The target is a thioesterase from Rhodobacterales.

Target sequence: MVETDYGLPDSAGLVCWTGQVGPGDIDENGHMNVRSYDRVLEEADMAFFYTMGWTPEYPQVERKGFFRVEKHVRYQSELLLDAPLVATAWLIATDLKRFQLFFQLWHAQTRARAATMETLLLHMDLTSRRPAAMPQGPMAQNWTALQDLQDGVPVPQGIGRKVSFHKQD

Starting minibinder sequence: MANRLGSPENYEGFFSLLARFKAAGNEEKVKKARAHLRDKPGFSDEEIEEYLEEAEKKLKEKR

Everything said here about structure and binding comes from computed predictions rather than measurements.

The substitution K29V, in the binder's second helix, was computed to be unfavorable. Neither the starting design nor the mutant could be placed on the target with confidence, so no contacts explained the difference. Lys29 was kept.

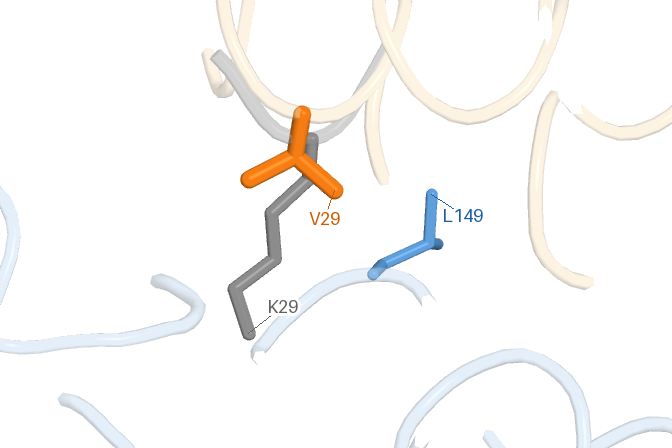
K29V near target Leu149, with the old binder overlaid on the new pose; in the close-ups, old side chains are gray, new ones orange and target residues blue. The close-ups each come from a single predicted structure, whose polar contacts are dashed; only those that persist from model to model count as bonds in the text.

N10Q, in the first helix, was predicted to improve binding. The binder now took up a defined position, with Gln10 hydrogen bonding to the backbone of target Tyr50. Glutamine carries the same amide as asparagine on a chain one carbon longer, and the extra reach probably allowed this bond. The mutant became the best design so far.

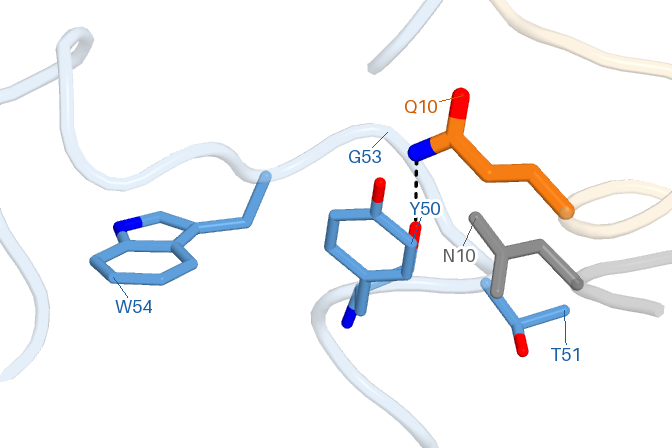
N10Q beside target Tyr50, Thr51, Gly53 and Trp54.

On that background, F14Y was computed to be strongly unfavorable. Phe14, in the first helix, had rested in a largely nonpolar patch formed by target Leu14, Met52, Asn142, Leu146 and Leu149. With tyrosine, no reliable binding mode remained. The patch may have had neither room nor a hydrogen-bonding partner for the added hydroxyl.

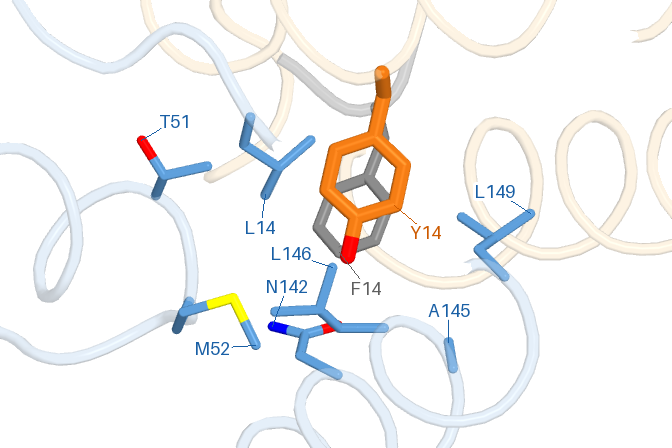
F14Y among target Leu14, Met52, Asn142, Leu146 and Leu149.

Further along the same helix, F21W was predicted to impair binding severely. Phe21 had lain against target Leu149 and Val153, whereas the mutant could not be docked convincingly. Tryptophan is also aromatic, but its larger double ring probably fitted this nonpolar surface poorly.

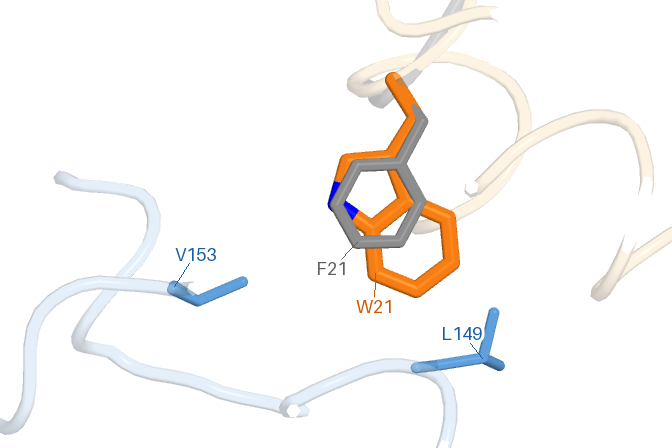
F21W overlaid on the earlier pose, with target Leu149 and Val153.

The second-helix substitution H36L was computed to be highly unfavorable. His36 had hydrogen bonded to target Asn142 while pressing against that residue and Ala145. Leucine can supply nonpolar contact but no side-chain hydrogen bond, which may explain why the mutant's placement became uncertain.

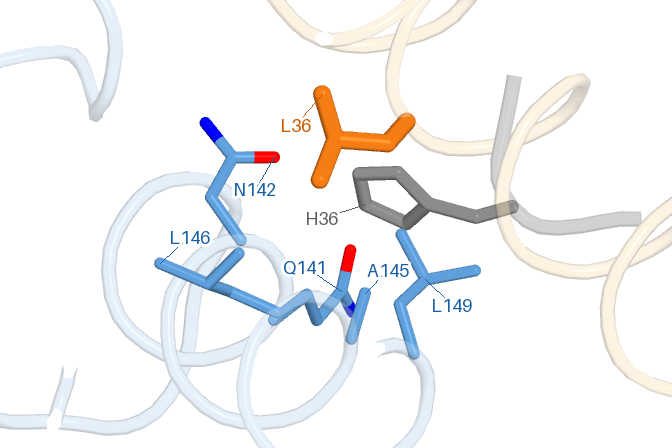
H36L near target Gln141, Asn142 and Ala145.

A large predicted impairment of binding followed from F14A, which also left the binder without a well-defined position. Alanine's methyl group could hardly fill the space that the ring had occupied against target Met52, Leu146 and Leu149. Together with the tyrosine mutant, this suggested that the site required both bulk and nonpolar character.

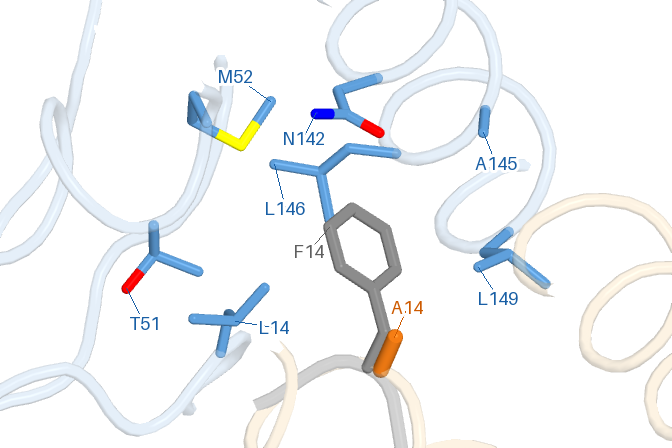
F14A overlaid on the earlier pose, with target Leu14, Met52, Leu146 and Leu149.

K40N, in the loop after the second helix, was predicted to improve binding greatly. Lys40 had simply leaned on target Gln141. Asn40 kept that contact, added one with Pro138, and hydrogen bonded to the Pro138 backbone and to Asn142. A short amide that both donates and accepts hydrogen bonds appeared better matched to these neutral polar groups than a long, flexible cation. This mutant became the best design so far.

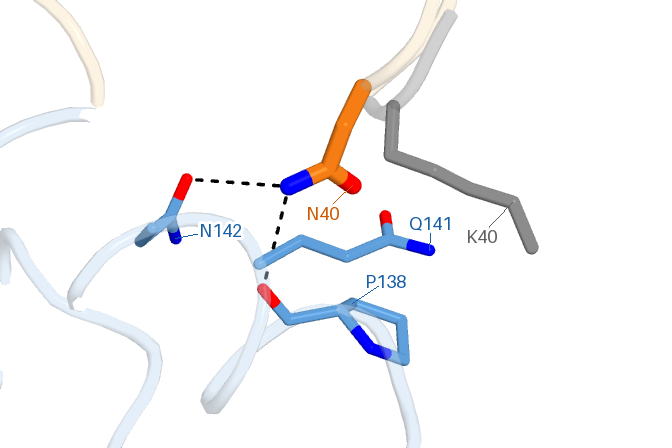
K40N with target Pro138, Gln141 and Asn142.

In the first helix, R20A was computed to be very unfavorable. Arg20 had hydrogen bonded to the backbone of target Pro9 and Gly13, and the alanine mutant had no dependable pose. Arginine's guanidinium group can bridge backbone carbonyls, so it probably anchored the binder to this target loop in a way that a methyl group could not.

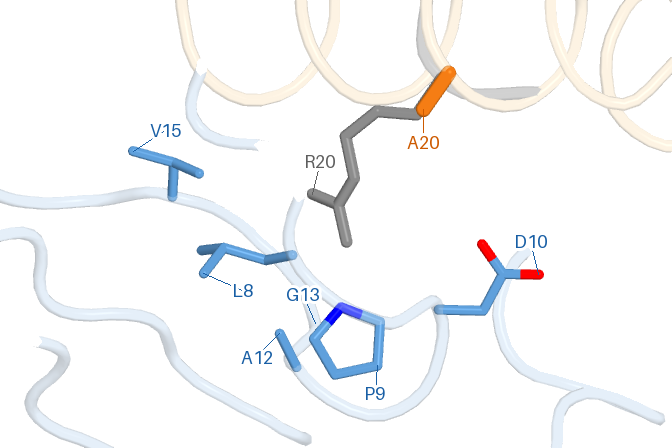
R20A overlaid on the earlier pose, with target Leu8, Pro9 and Gly13.

Combining N40K with the third-helix substitutions K58V and K62Y was predicted to impair binding sharply. The restored Lys40 still touched target Pro138 and Gln141 but made neither of asparagine's hydrogen bonds. Val58 only grazed target Glu3 and Thr4, much as Lys58 had grazed Thr4 and Tyr6. Tyr62 brushed target Thr4 and Arg111, where Lys62 had made no lasting contact. The reversal at position 40 was a plausible cause, given the earlier K40N result, but this mutant did not separate the three effects.

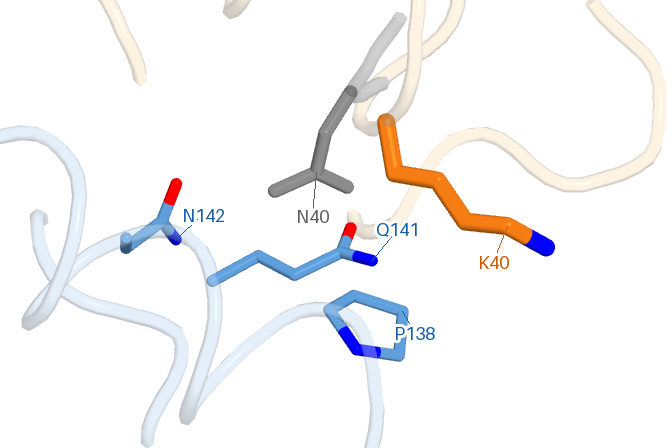
N40K with target Pro138, Gln141 and Asn142.

The triple mutant S44T, K60R and K62L was computed to be favorable. Loop position 44 had no persistent target contact as either serine or threonine. In the third helix, Lys60 had only skimmed target Thr4 and Asp5, whereas Arg60 lay against Glu3 and Tyr6. Leu62 settled onto the target strand residues Thr18 and Val86, a surface suited to a nonpolar side chain. Elsewhere, binder Arg20 gained contact with target Leu8, and binder Ala23 with target Glu3 and Thr4. No single substitution could be credited, and all three were carried forward in the best design so far.

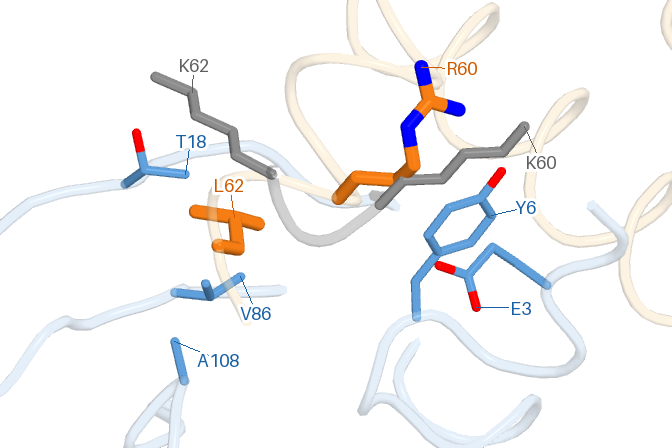
K62L and K60R with target Glu3, Tyr6, Thr18 and Val86, the old binder overlaid on the new pose.

P8G left predicted binding essentially unchanged. Neither proline nor glycine at this first-helix position engaged the target consistently, and any added backbone flexibility apparently mattered little. Pro8 was retained.

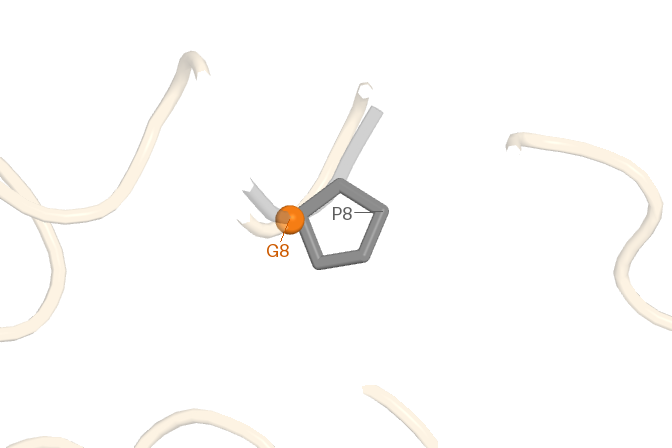
P8G, with no target residue close enough to be shown.

K29M was predicted to impair binding greatly. In the best design so far, Lys29 lay against target Leu149 and hydrogen bonded to the backbone of Asp148, Leu149 and Asp151. These residues lie at the end of a target helix, where exposed carbonyls make good partners for an ammonium group. Methionine approximates lysine's hydrocarbon stem but lacks its charged tip, which probably explained the loss of a defined binding mode.

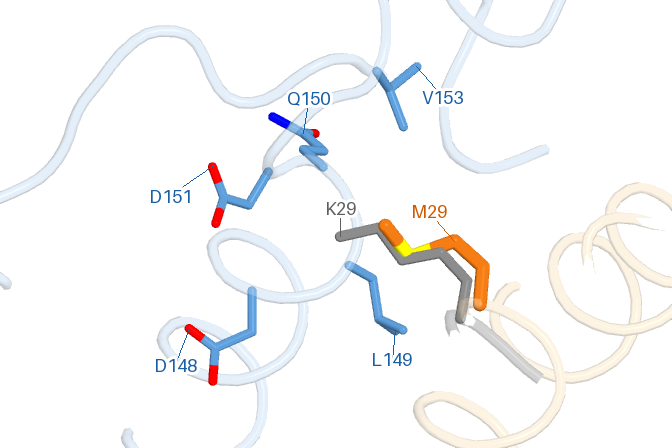
K29M near target Asp148, Leu149 and Asp151.

Together, L5E, P41L and E61K were computed to be unfavorable. None of the original residues had been in regular contact with the target. In the binder's loops, Glu5 now touched target Pro138 and Leu41 grazed Asn142, while Lys61 in the third helix remained uninvolved. However, hydrogen bonds were lost from binder Tyr11 to target Asn142 and from binder Asn40 to the Pro138 backbone, as was the contact of binder Arg20 with target Leu8. The new contacts seemed a poor exchange, although the responsible substitution could not be identified.

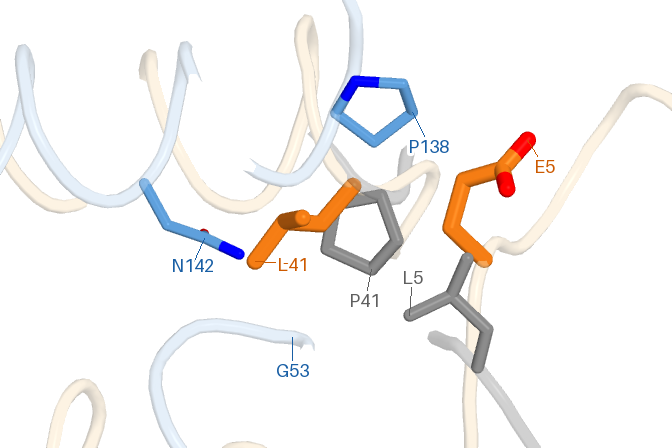
L5E and P41L with target Gly53, Pro138 and Asn142.

L62Q proved strongly unfavorable in the computation. Where Leu62 had sat firmly on target Thr18 and Val86, Gln62 made only glancing contact with them and with Ala108 and Arg111. Binder Arg20 also lost target Leu8, and binder Ala23 lost Glu3 and Tyr6. A polar amide probably held this surface less well than leucine, loosening other parts of the interface.

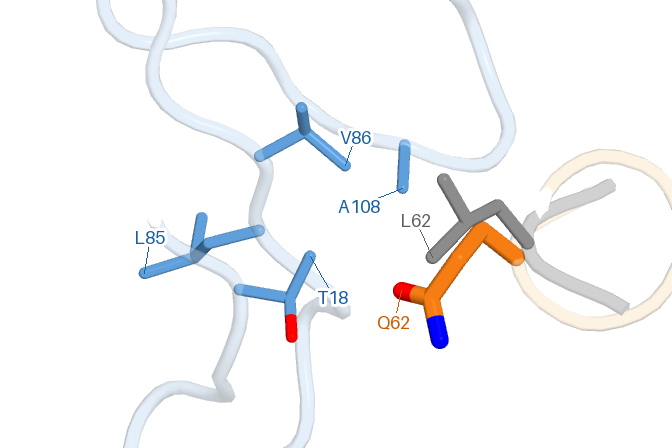
L62Q with target Thr18, Val86 and Ala108.

For F14N, the prediction was a severe impairment of binding. In the best design so far, Phe14 was surrounded by target Thr51, Met52, Asn142, Leu146 and Leu149, but the mutant could not be positioned reliably. Asparagine is both smaller and more polar, so it probably combined the drawbacks inferred for alanine and tyrosine.

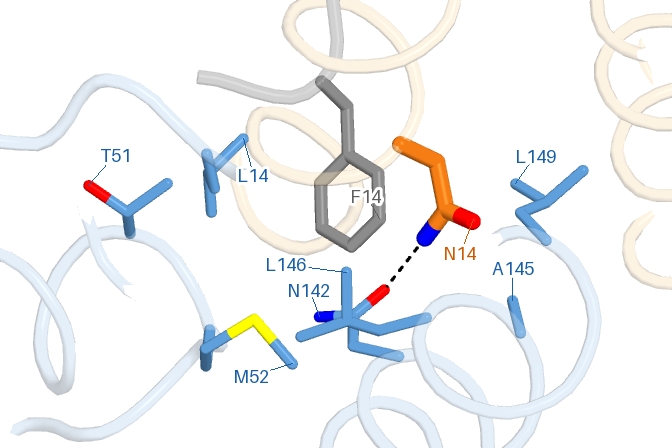
F14N among target Thr51, Met52, Asn142, Leu146 and Leu149.

N40W was computed to be highly unfavorable. Trp40 still lay against target Pro138 and Gln141, but the hydrogen bonds to the Pro138 backbone and Asn142 disappeared. Binder Ala23 also lost contact with target Glu3, and binder Arg63 with target Tyr6. As with lysine, a larger side chain apparently could not make up for a well-placed amide.

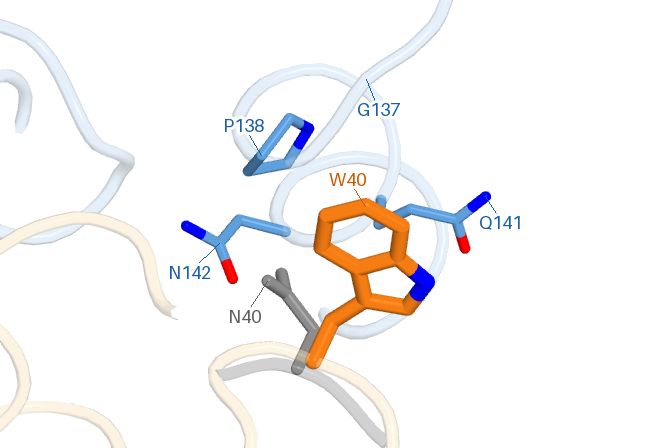
N40W with target Pro138, Gln141 and Asn142.

The second-helix substitution K32E was predicted to be roughly neutral for binding. Lys32 had only brushed target Asp148 and Leu149. Glu32 made fuller contact with both but brought its negative charge close to that of Asp148, and binder Ala23 lost contact with target Glu3. These effects may have offset one another, and Lys32 stayed.

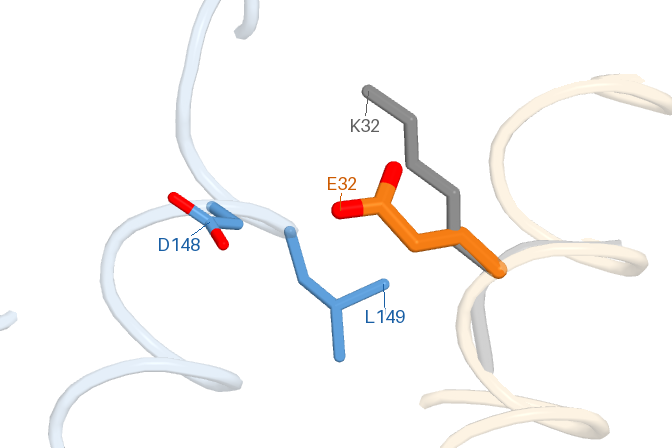
K32E beside target Asp148 and Leu149.

H36L, now made in a background containing Asn40 and Leu62, was again predicted to impair binding substantially. His36 had contacted target Gln141, Asn142 and Ala145 and hydrogen bonded to Asn142, whereas Leu36 kept only Ala145. The binder shifted, with its Tyr11 and Phe14 losing contact with target Asn142 and its Arg20 with target Tyr6. Histidine's polar ring thus seemed to help align the wider interface.

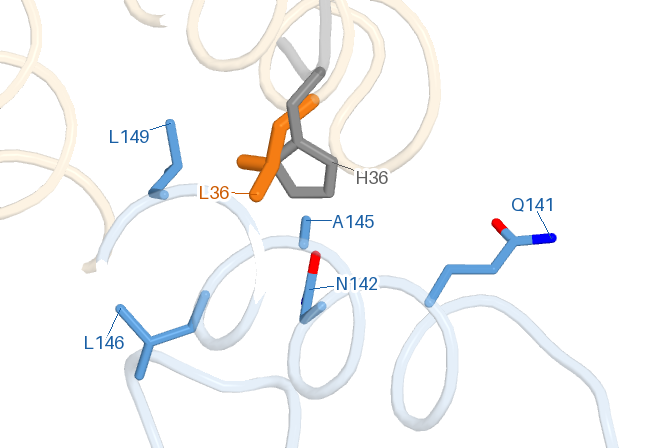
H36L with target Gln141, Asn142 and Ala145.

L62V was computed to be very unfavorable. Val62 no longer reached target Thr18 and Val86 and merely grazed Tyr6 and Ala108, while binder Ala23 lost contact with target Glu3, Thr4 and Tyr6. Nonpolar character alone was evidently insufficient: valine is shorter than leucine, and its branching next to the backbone is less suited to a helix.

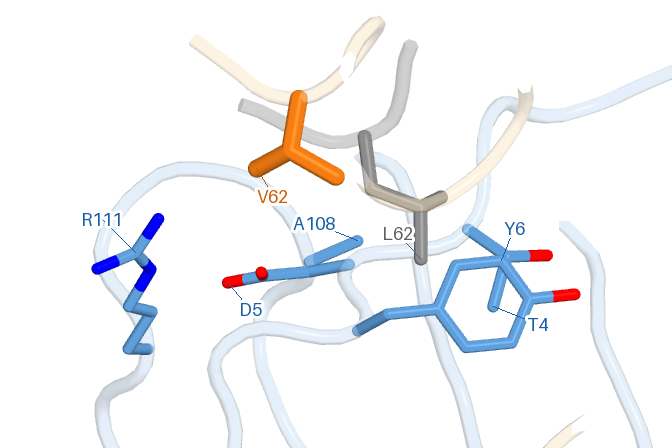
L62V near target Thr4, Tyr6 and Ala108, with the old binder overlaid on the new pose.

The best design overall carried N10Q, K40N, S44T, K60R and K62L. It was predicted to bind far better than the starting design, with a confidently modelled interface.

Final sequence: MANRLGSPEQYEGFFSLLARFKAAGNEEKVKKARAHLRDNPGFTDEEIEEYLEEAEKKLRELR

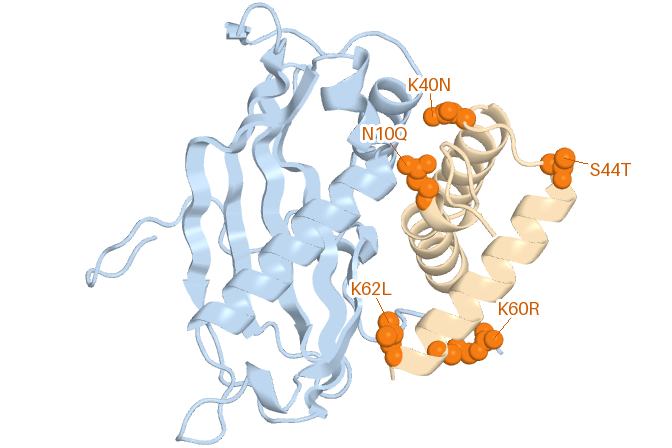
The final complex, with the target in pale blue, the binder in pale orange and side chains that differ from the start as orange spheres.

For this target, the predictions favored closely fitted nonpolar side chains at three binder positions: Phe14 against target Met52, Leu146 and Leu149, Phe21 against Leu149, and Leu62 against Thr18 and Val86. They also favored polar side chains that reached the target's backbone: Gln10 to Tyr50, Arg20 to Pro9 and Gly13, Lys29 to Asp148, Leu149 and Asp151, and Asn40 to Pro138. Target Asn142 was a focus of hydrogen bonding, engaged by binder Tyr11, His36 and Asn40. Binder Ala23, Arg60 and Arg63 covered target Glu3 and Tyr6, with Arg63 forming a salt bridge to Glu3, although their individual contributions were not tested.

The models argued against smaller or more polar residues at binder positions 14 and 62, a larger ring at 21, nonpolar replacements at 20, 29 and 36, and long or bulky side chains at 40. Positions 8 and 32 each tolerated the one substitution tried, without predicted benefit.